# Nanobody variants against peptidoglycan endopeptidase

Target, peptidoglycan endopeptidase: MLDKYRSARYKSGGRGERVGGIRLFDCYGLVRAVRAEQYGLPTLPTYAGVPTDNPRRVNVALREVRQGLQPCGVQSGAMVLCWTGELALHCGVVVPLNGLLGVLECTVDAGVRWQSVRSFTAEFSNVEYFT

Starting nanobody: EVQLLESGGGEVQPGGSLRLSCAASGFTVSDSPMSWYRQAPGKQREWVSTINDGGNTFYAESVKGRFTISRDNAKNTLYLQMSSLRAEDTAVYYCATFLLDDSDKGDGDPEHYWGQGTLVTVKP

A model of the two together, with the target as the first chain:
């Protein structure tokens, strides 16, 4: 499962388009792709053209996505919404690795990365989970 | 033409078991995520379980440990084995898949295909 995403690269506004055989995602684009491709969940809105270099537009978009989903605990396939103060500026998706649940995310610095829930959540004011 | 045909629904007592089947045609079940959803009267359709193209299985928390998703690739058929059934499991159960258009891979909306549903009633 994770091997399908490991070679992907970060691009602001990336929604899984391929350039030279490499998929491009931003944080939301990865969540959207994993939920659809691995979990068969209904496709999240694309929010095409919302770049991650505009925090206010990212916050509005993620708040709108949140409204269309159901709150849940830590479970496979859940979107993790990450708050820095009052702003929703990042997200990831809960997936298993070697029998443990963690968060798969895509960032500028690390590209696609999996972290334990504890390690992931330590960098944010609060996180919420939605299915 | 993509078609999904559910069967195996019926009435059952609490604690009972049922096995749902979904016969697929027009695509190969092992090439896409195959899912079960359910809709209780007056409620929104909710995700139940998925088996992905790699054979990984996932479950909603409300059914984990009680339901088992599987497929038979030779019969092109998806299954849901339901056990320890409860009144809240009463719903119409739908088989579903999401197929990506080759020209829109990764950045297009997947095409949504649903069966017509099979009713499961767990008596009070």
């Amino acid at each position: 499962m994770l091997d399908k995403y490991r070679s992907a690269r970060y691009k602001s506004g990336g929604r899984g388009e391929r350039v030279g055989g490499i998929r491009l995602f931003d944080c939301y684009g990865l969540v959207r792709a994993v939920r659809a491709e691995q979990y068969g969940l209904p496709t999240l809105p694309t929010y095409a053209g919302v770049p991650t270099d505009n925090p206010r537009r990212v916050n509005v978009a993620l708040r709108e996505v949140r409204q269309g989903l159901q709150p849940c605990g830590v479970q496979s396939g859940a979107m993790v919404l990450c708050w820095t103060g009052e702003l929703a500026l990042h997200c990831g998706v809960v997936v298993p690795l070697n029998g443990l649940l963690g968060v798969l995310e895509c960032t500028v610095d690390a590209g696609v990365r999996w972290q334990s829930v504890r390690s992931f959540t330590a960098e944010f004011s609060n996180v919420e989970y939605f299915t | 033409e993509v078609q999904l045909l559910e069967s195996g629904g019926g009435e059952v007592q609490p604690g009972g078991s049922l096995r749902l089947s979904c016969a697929a045609s027009g695509f190969t079940v092992s090439d896409s995520p195959m899912s079960w959803y359910r809709q209780a009267p007056g409620k929104q359709r909710e995700w139940v379980s998925t088996i992905n193209d790699g054979g990984n299985t996932f479950y909603a928390e409300s059914v984990k440990g009680r339901f088992t998703i599987s497929r038979d690739n030779a019969k092109n058929t998806l299954y849901l084995q339901m056990s320890s059934l409860r009144a809240e499991d009463t719903a119409v159960y739908y088989c579903a898949t999401f197929l990506l258009d080759d020209s829109d891979k990764g950045d297009g909306d997947p095409e949504h295909y649903w069966g017509q549903g099979t009713l499961v009633t767990v008596k009070p």

Nothing here was measured; every structure and every effect on binding is a computed prediction.

## Round 1: Thr50Phe

Engineered into the starting design, the CDR2 mutation Thr50Phe loosened predicted binding. Neither version could be placed reliably on the target, so contacts offered no explanation. The start remained the incumbent.

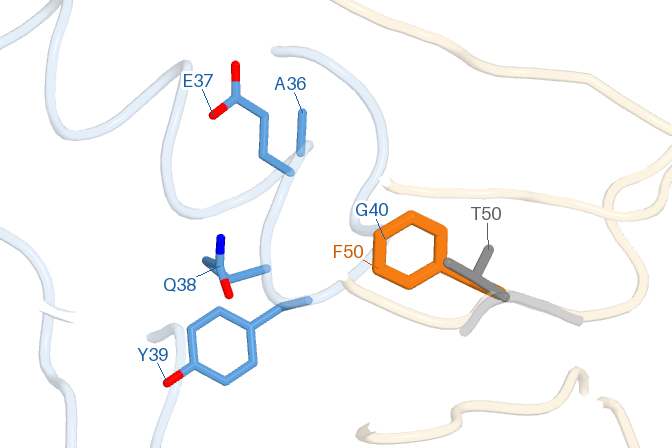
Thr50Phe near target Ala36 through Gly40, with the old side chain gray, the new one orange and target residues blue. Throughout, dashed lines are the polar contacts of just the one model drawn; the text goes by what most predictions agree on, which may be fewer bonds.

## Round 2: Ser35Gln

When we introduced Ser35Gln in CDR1, we saw looser predicted binding. The binding mode was uncertain with either the small hydroxyl or the longer amide, leaving the cause open. Ser35 stayed.

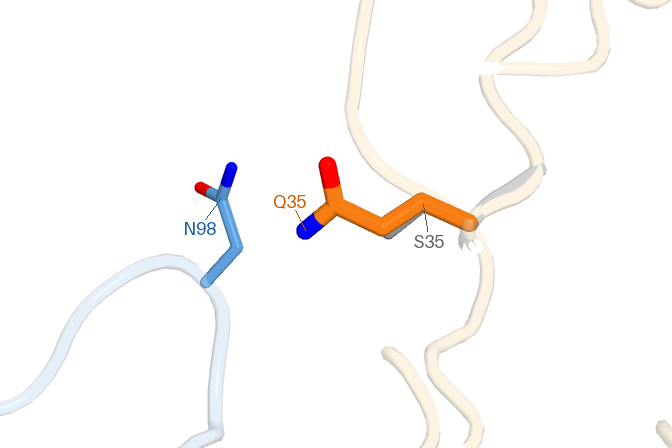
Ser35Gln near target Asn98, with the old binder overlaid on the new pose.

## Round 3: Pro110Arg

The Pro110Arg variant looked like a worse binder than the incumbent in the predictions. Neither docked convincingly. Proline restricts the backbone, so replacing it may have made CDR3 floppier. Pro110 was kept.

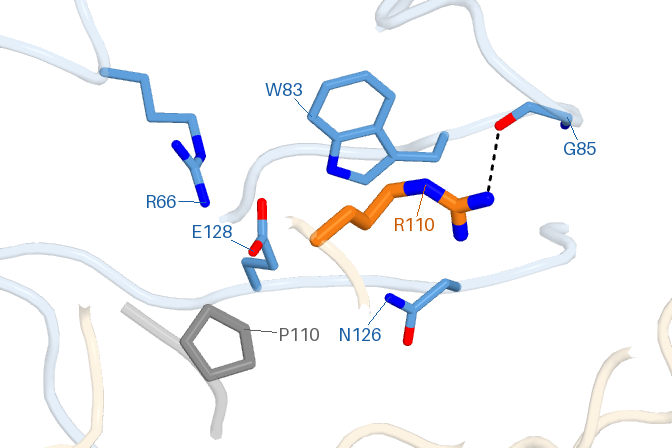
Pro110Arg with target Arg66, Trp83, Gly85, Asn126 and Glu128.

## Round 4: Lys105Asn

By the model's reckoning, Lys105Asn made a stronger binder, and it became the incumbent. The nanobody now settled into a defined pose, although Asn105 in CDR3 only grazed target Glu17. So light a contact hardly explained the gain; exchanging a long cationic chain for a short neutral amide may have favored a suitable loop shape.

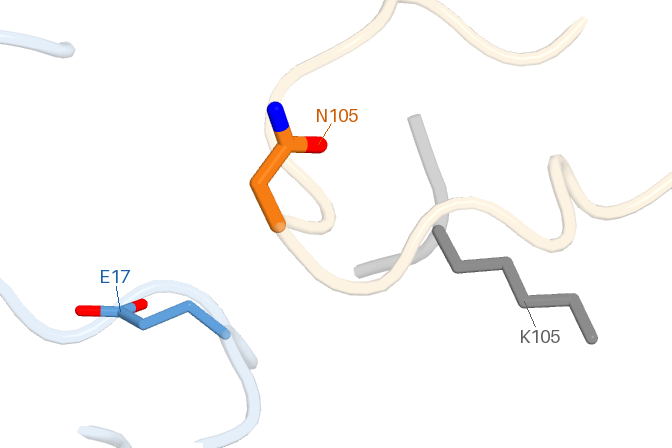
Lys105Asn beside target Glu17.

## Round 5: His112Tyr

Built into the incumbent, His112Tyr roughly preserved predicted binding. His112 in CDR3 had hydrogen-bonded to the backbone of target Gly40 and rested against Pro42. Tyrosine spread across target Gly40, Leu41 and Pro42 and bonded to the Leu41 backbone instead, while binder Glu61 lost its packing against target Gln75. The trades apparently cancelled, and His112 stayed.

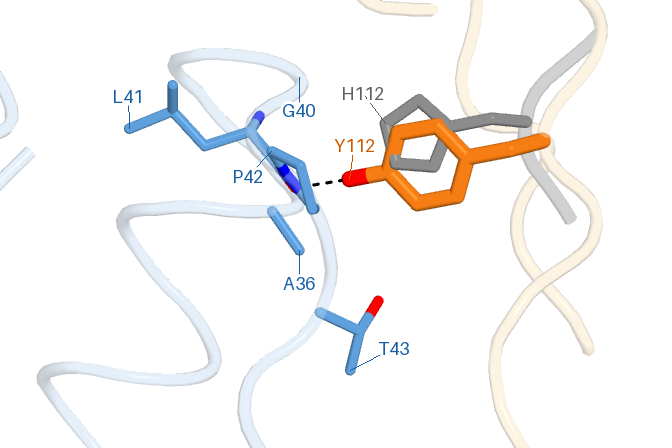
His112Tyr with target Ala36 and Gly40 through Thr43.

## Round 6: Asn52Ile

With Asn52Ile introduced, modelled binding became far looser. Asn52 in CDR2 had both packed against and hydrogen-bonded to Gln38, on a target helix. With isoleucine, no reliable pose remained. Its branched hydrocarbon side chain cannot hydrogen-bond, which probably cost a polar anchor. Asn52 was retained.

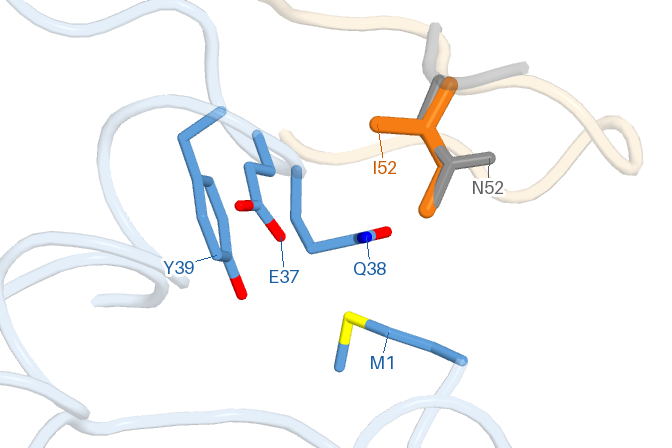
Asn52Ile overlaid on the earlier pose, with target Met1, Glu37, Gln38 and Tyr39.

## Round 7: Pro33Asn

As modelled, the Pro33Asn variant looked like a much worse binder than the incumbent. Pro33 in CDR1 had lain against target Gly40, whereas the asparagine variant had no dependable placement. The compact, rigid ring may have supplied both a close fit and a loop shape that a flexible amide could not. Pro33 stayed.

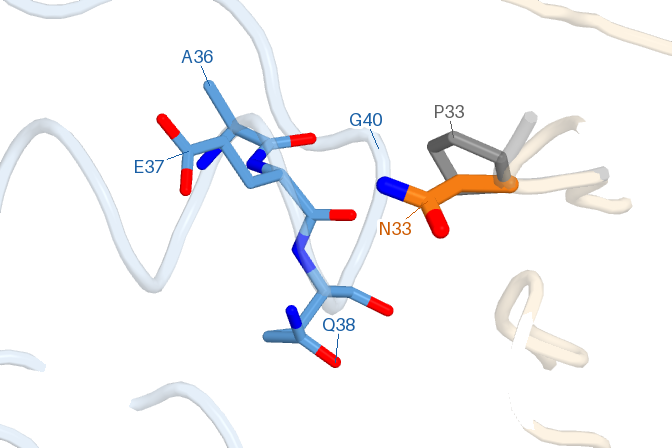
Pro33Asn overlaid on the earlier pose, with target Ala36, Glu37, Gln38 and Gly40.

## Round 8: Gly108Tyr

The model rated Gly108Tyr a far stronger binder, and the mutation joined Lys105Asn in the incumbent. Gly108 in CDR3 had only brushed target Arg32. Tyrosine packed against target Arg15, Gly16, Ala33 and Glu37 and hydrogen-bonded to Glu37. A broad ring with a polar tip seemed well suited to this partly charged surface.

Contacts also changed elsewhere. Binder Pro33 moved from target Gly40 to Glu37, binder Trp47 replaced Ser35 in bonding to the target Tyr39 backbone, and binder Asp104 gained a hydrogen bond to the target Gly20 backbone. The bond from binder Gln44 to target Gln70 disappeared.

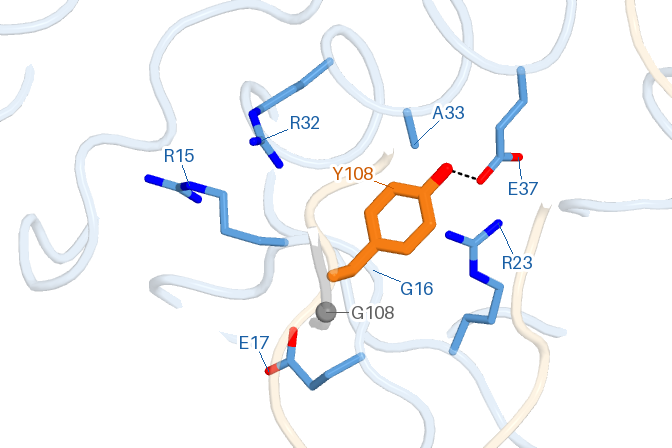
Gly108Tyr among target Arg15, Gly16, Arg32, Ala33 and Glu37.

## Round 9: Ser103Leu

Engineered into the incumbent, Ser103Leu sharply loosened predicted binding. Ser103 in CDR3 had made only glancing contact with target Arg18, yet leucine left the complex without a trustworthy pose. That contact could not account for so large a loss; the loop perhaps needed a small residue here. Ser103 was kept.

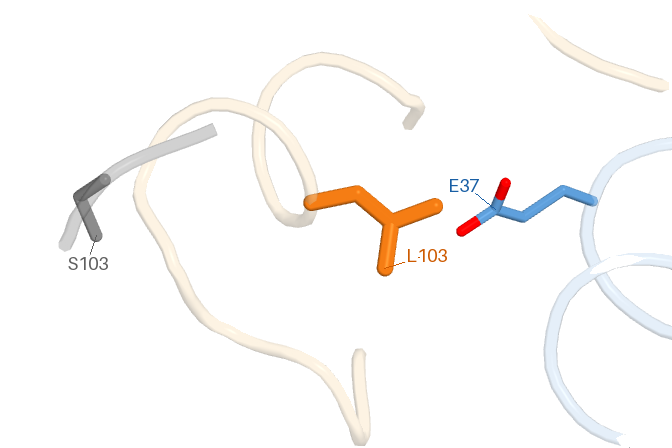
Ser103Leu overlaid on the earlier pose, with target Glu37.

## Round 10: Asn52Thr

When we introduced Asn52Thr, predicted binding was much looser. Threonine scarcely reached target Gln38, giving up the asparagine's hydrogen bond and packing. Binder Phe98 traded target Gly40 for Glu37, which binder Leu100 no longer packed against. New contacts from binder Asn105 to the target Arg18 backbone and from binder Pro110 to target Ala36 did not compensate.

Together with the isoleucine result, this suggested that the reach and geometry of the amide mattered beyond simple polarity. Asn52 stayed.

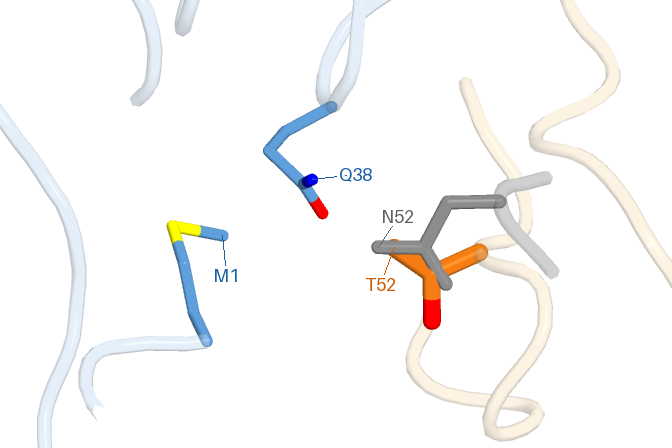
Asn52Thr with target Met1 and Gln38.

## Round 11: Asp107Leu

The Asp107Leu variant looked like a far worse binder in the model and was dropped. Asp107 in CDR3 had merely skimmed target Glu17. Leucine packed against target Ala33 and Glu37, and binder Phe58 picked up target Met1. However, binder Tyr108 lost its packing on target Gly16 and its hydrogen bond to Glu37, and binder Asp104 lost its bond to the target Gly20 backbone. Leucine appeared to compete for a surface that its tyrosine neighbor used better.

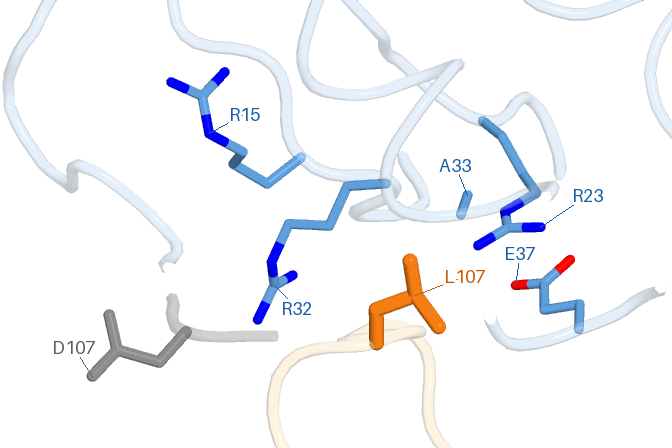
Asp107Leu with target Arg15, Arg23, Arg32, Ala33 and Glu37.

## Round 12: Ser103Asp

By the model's reckoning, Ser103Asp was a weaker binder than the incumbent. Serine's faint touch on target Arg18 gave way to no lasting contact, and binder Asp104 again lost its bond to the target Gly20 backbone. An extra carboxylate between binder Asp102 and Asp104 may have strained the loop, though a preference for small size would cover leucine too. Ser103 remained.

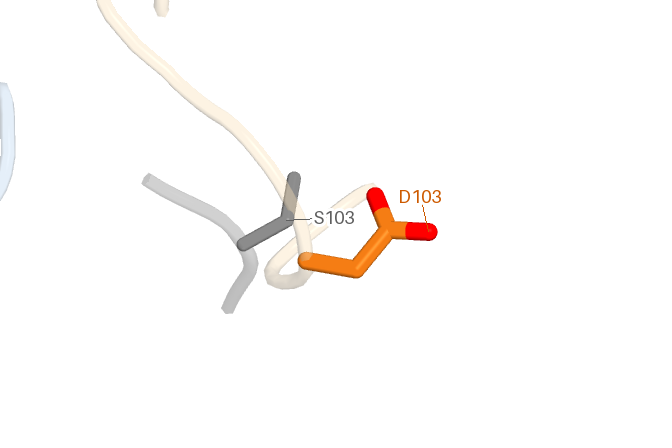
Ser103Asp, with no target residue near enough to be drawn.

## Round 13: Phe98Ile

Placed in the incumbent, Phe98Ile greatly tightened predicted binding and was carried forward. Phe98 in CDR3 had contacted target Ala36 and Gly40. Isoleucine kept only Ala36, but binder Pro110 now packed against target Ala36 and Thr43. The smaller hydrophobic side chain plausibly let the loop seat more closely, repaying the contact it gave up.

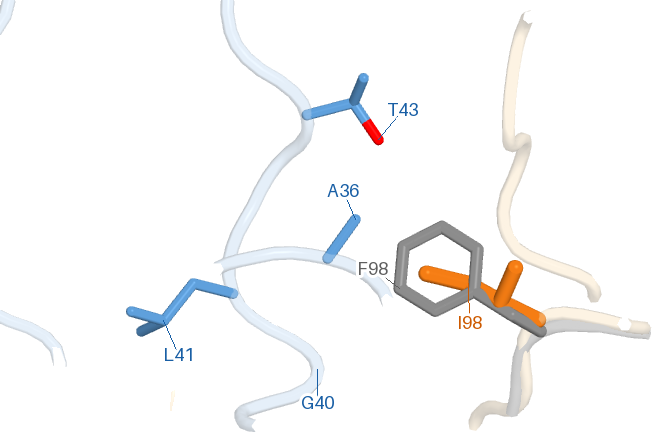
Phe98Ile with target Ala36, Gly40, Leu41 and Thr43.

## Round 14: Asp109Trp

Introducing Asp109Trp gave far looser computed binding. Asp109 in CDR3 had formed a salt bridge with Arg32 on the target helix. Tryptophan only lay against that arginine, and binder Phe58 lost its packing on target Ser76. Aromatic bulk seemed a poor substitute for the complementary charge, and Asp109 stayed.

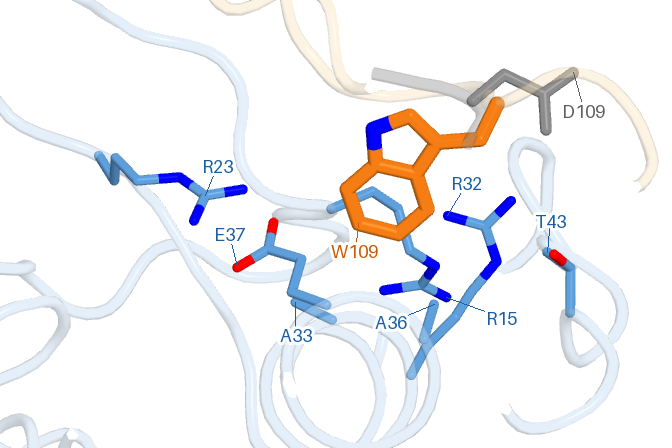
Asp109Trp with target Arg32 and surrounding residues, including Arg15, Arg23 and Ala36.

## Round 15: Asp104Glu

In the predictions, Asp104Glu looked like neither a better nor a worse binder than the incumbent. Both acids hydrogen-bonded from CDR3 to the backbone of target Gly20 and Gly21 and packed against Gly20. The longer glutamate also reached target Arg18 and Val19, without evident benefit. The shared carboxylate probably did the useful work. Asp104 was kept.

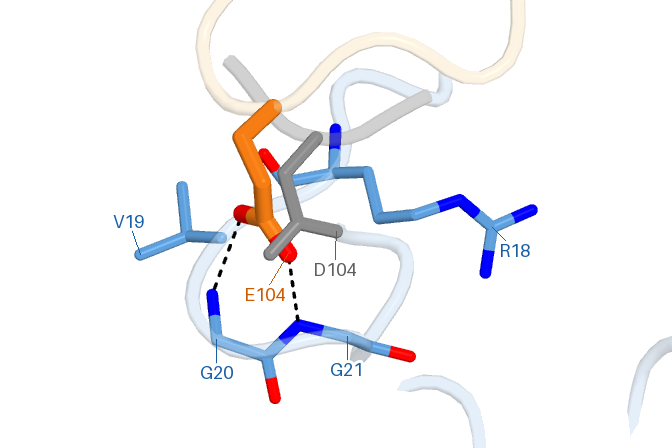
Asp104Glu alongside target Arg18, Val19, Gly20 and Gly21.

## Round 16: Pro110Glu

The model judged Pro110Glu a weaker binder than the incumbent. Proline had nestled against target Ala36 and Thr43, its backbone hydrogen-bonded to Thr43. Glutamate held no stable contact, and the pose shifted.

Binder Pro33 slid back from target Glu37 to Gly40, binder Ser35 took over from Trp47 at the target Tyr39 backbone, and binder Gln44 regained target Gln70. Binder Asp102 lost its salt bridge to target Arg18. Since arginine had also fared worse here, losing the ring was a likelier cause than the sign of the charge. Pro110 stayed.

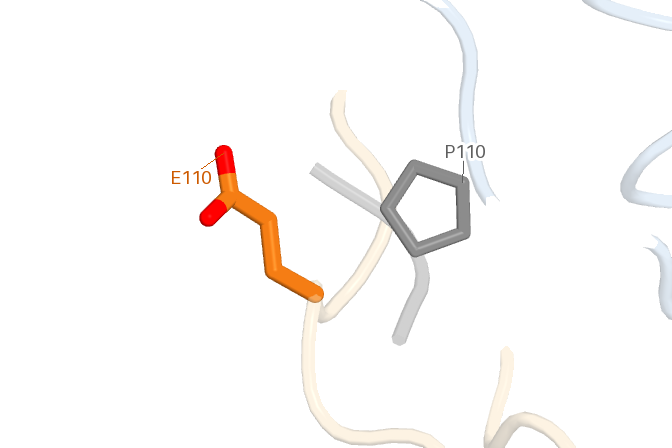
Pro110Glu, with the old binder overlaid on the new pose and no target residue near enough to be drawn.

## The Phe98Ile/Lys105Asn/Gly108Tyr design

The best design in the series carried Phe98Ile/Lys105Asn/Gly108Tyr, all in CDR3. It was predicted to bind far better than the start, with a confidently modelled interface.

Final sequence: EVQLLESGGGEVQPGGSLRLSCAASGFTVSDSPMSWYRQAPGKQREWVSTINDGGNTFYAESVKGRFTISRDNAKNTLYLQMSSLRAEDTAVYYCATILLDDSDNGDYDPEHYWGQGTLVTVKP

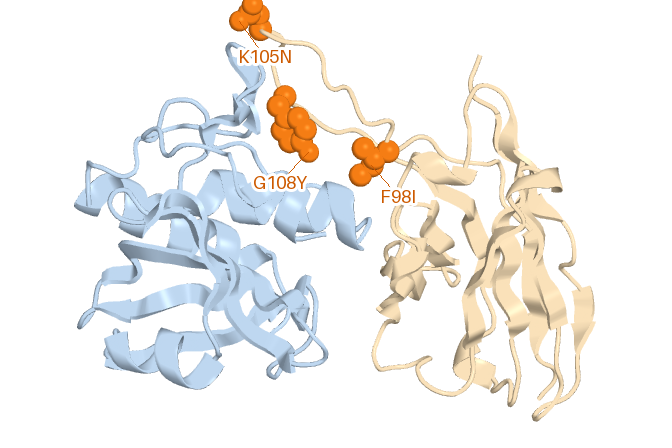
The final complex, with the target pale blue, the binder pale orange and the side chains changed by Phe98Ile/Lys105Asn/Gly108Tyr as orange spheres.

## What the predictions favored

The predictions favored a binder that covered the target from Arg32 to Thr43 and reached across to Arg15 through Gly21. Binder Tyr108 spanned both regions with a hydrogen-bonding aromatic side chain. Compact nonpolar residues suited the helix, with binder Ile98 and Pro110 at target Ala36 and binder Pro33 at target Glu37.

The favored polar groups were an amide at binder position 52 for target Gln38, an acid at 109 for target Arg32, and either acid at 104 for the backbone of target Gly20 and Gly21. Binder Tyr37, Trp47, Thr50 and His112 bonded to the backbone of target Tyr39 or Gly40. Binder Asp53 and Asp102 paired with target Lys4 and Arg18, respectively, and binder Phe58 and Leu100 added packing, though these positions were not varied.

The predictions disfavored replacing the binder's interface prolines, enlarging Ser103, trading polar anchors for hydrophobic bulk, or placing leucine at 107, where it seemed to crowd Tyr108. Larger residues at binder positions 35 and 50 also fared worse, although they were tried only in the starting design.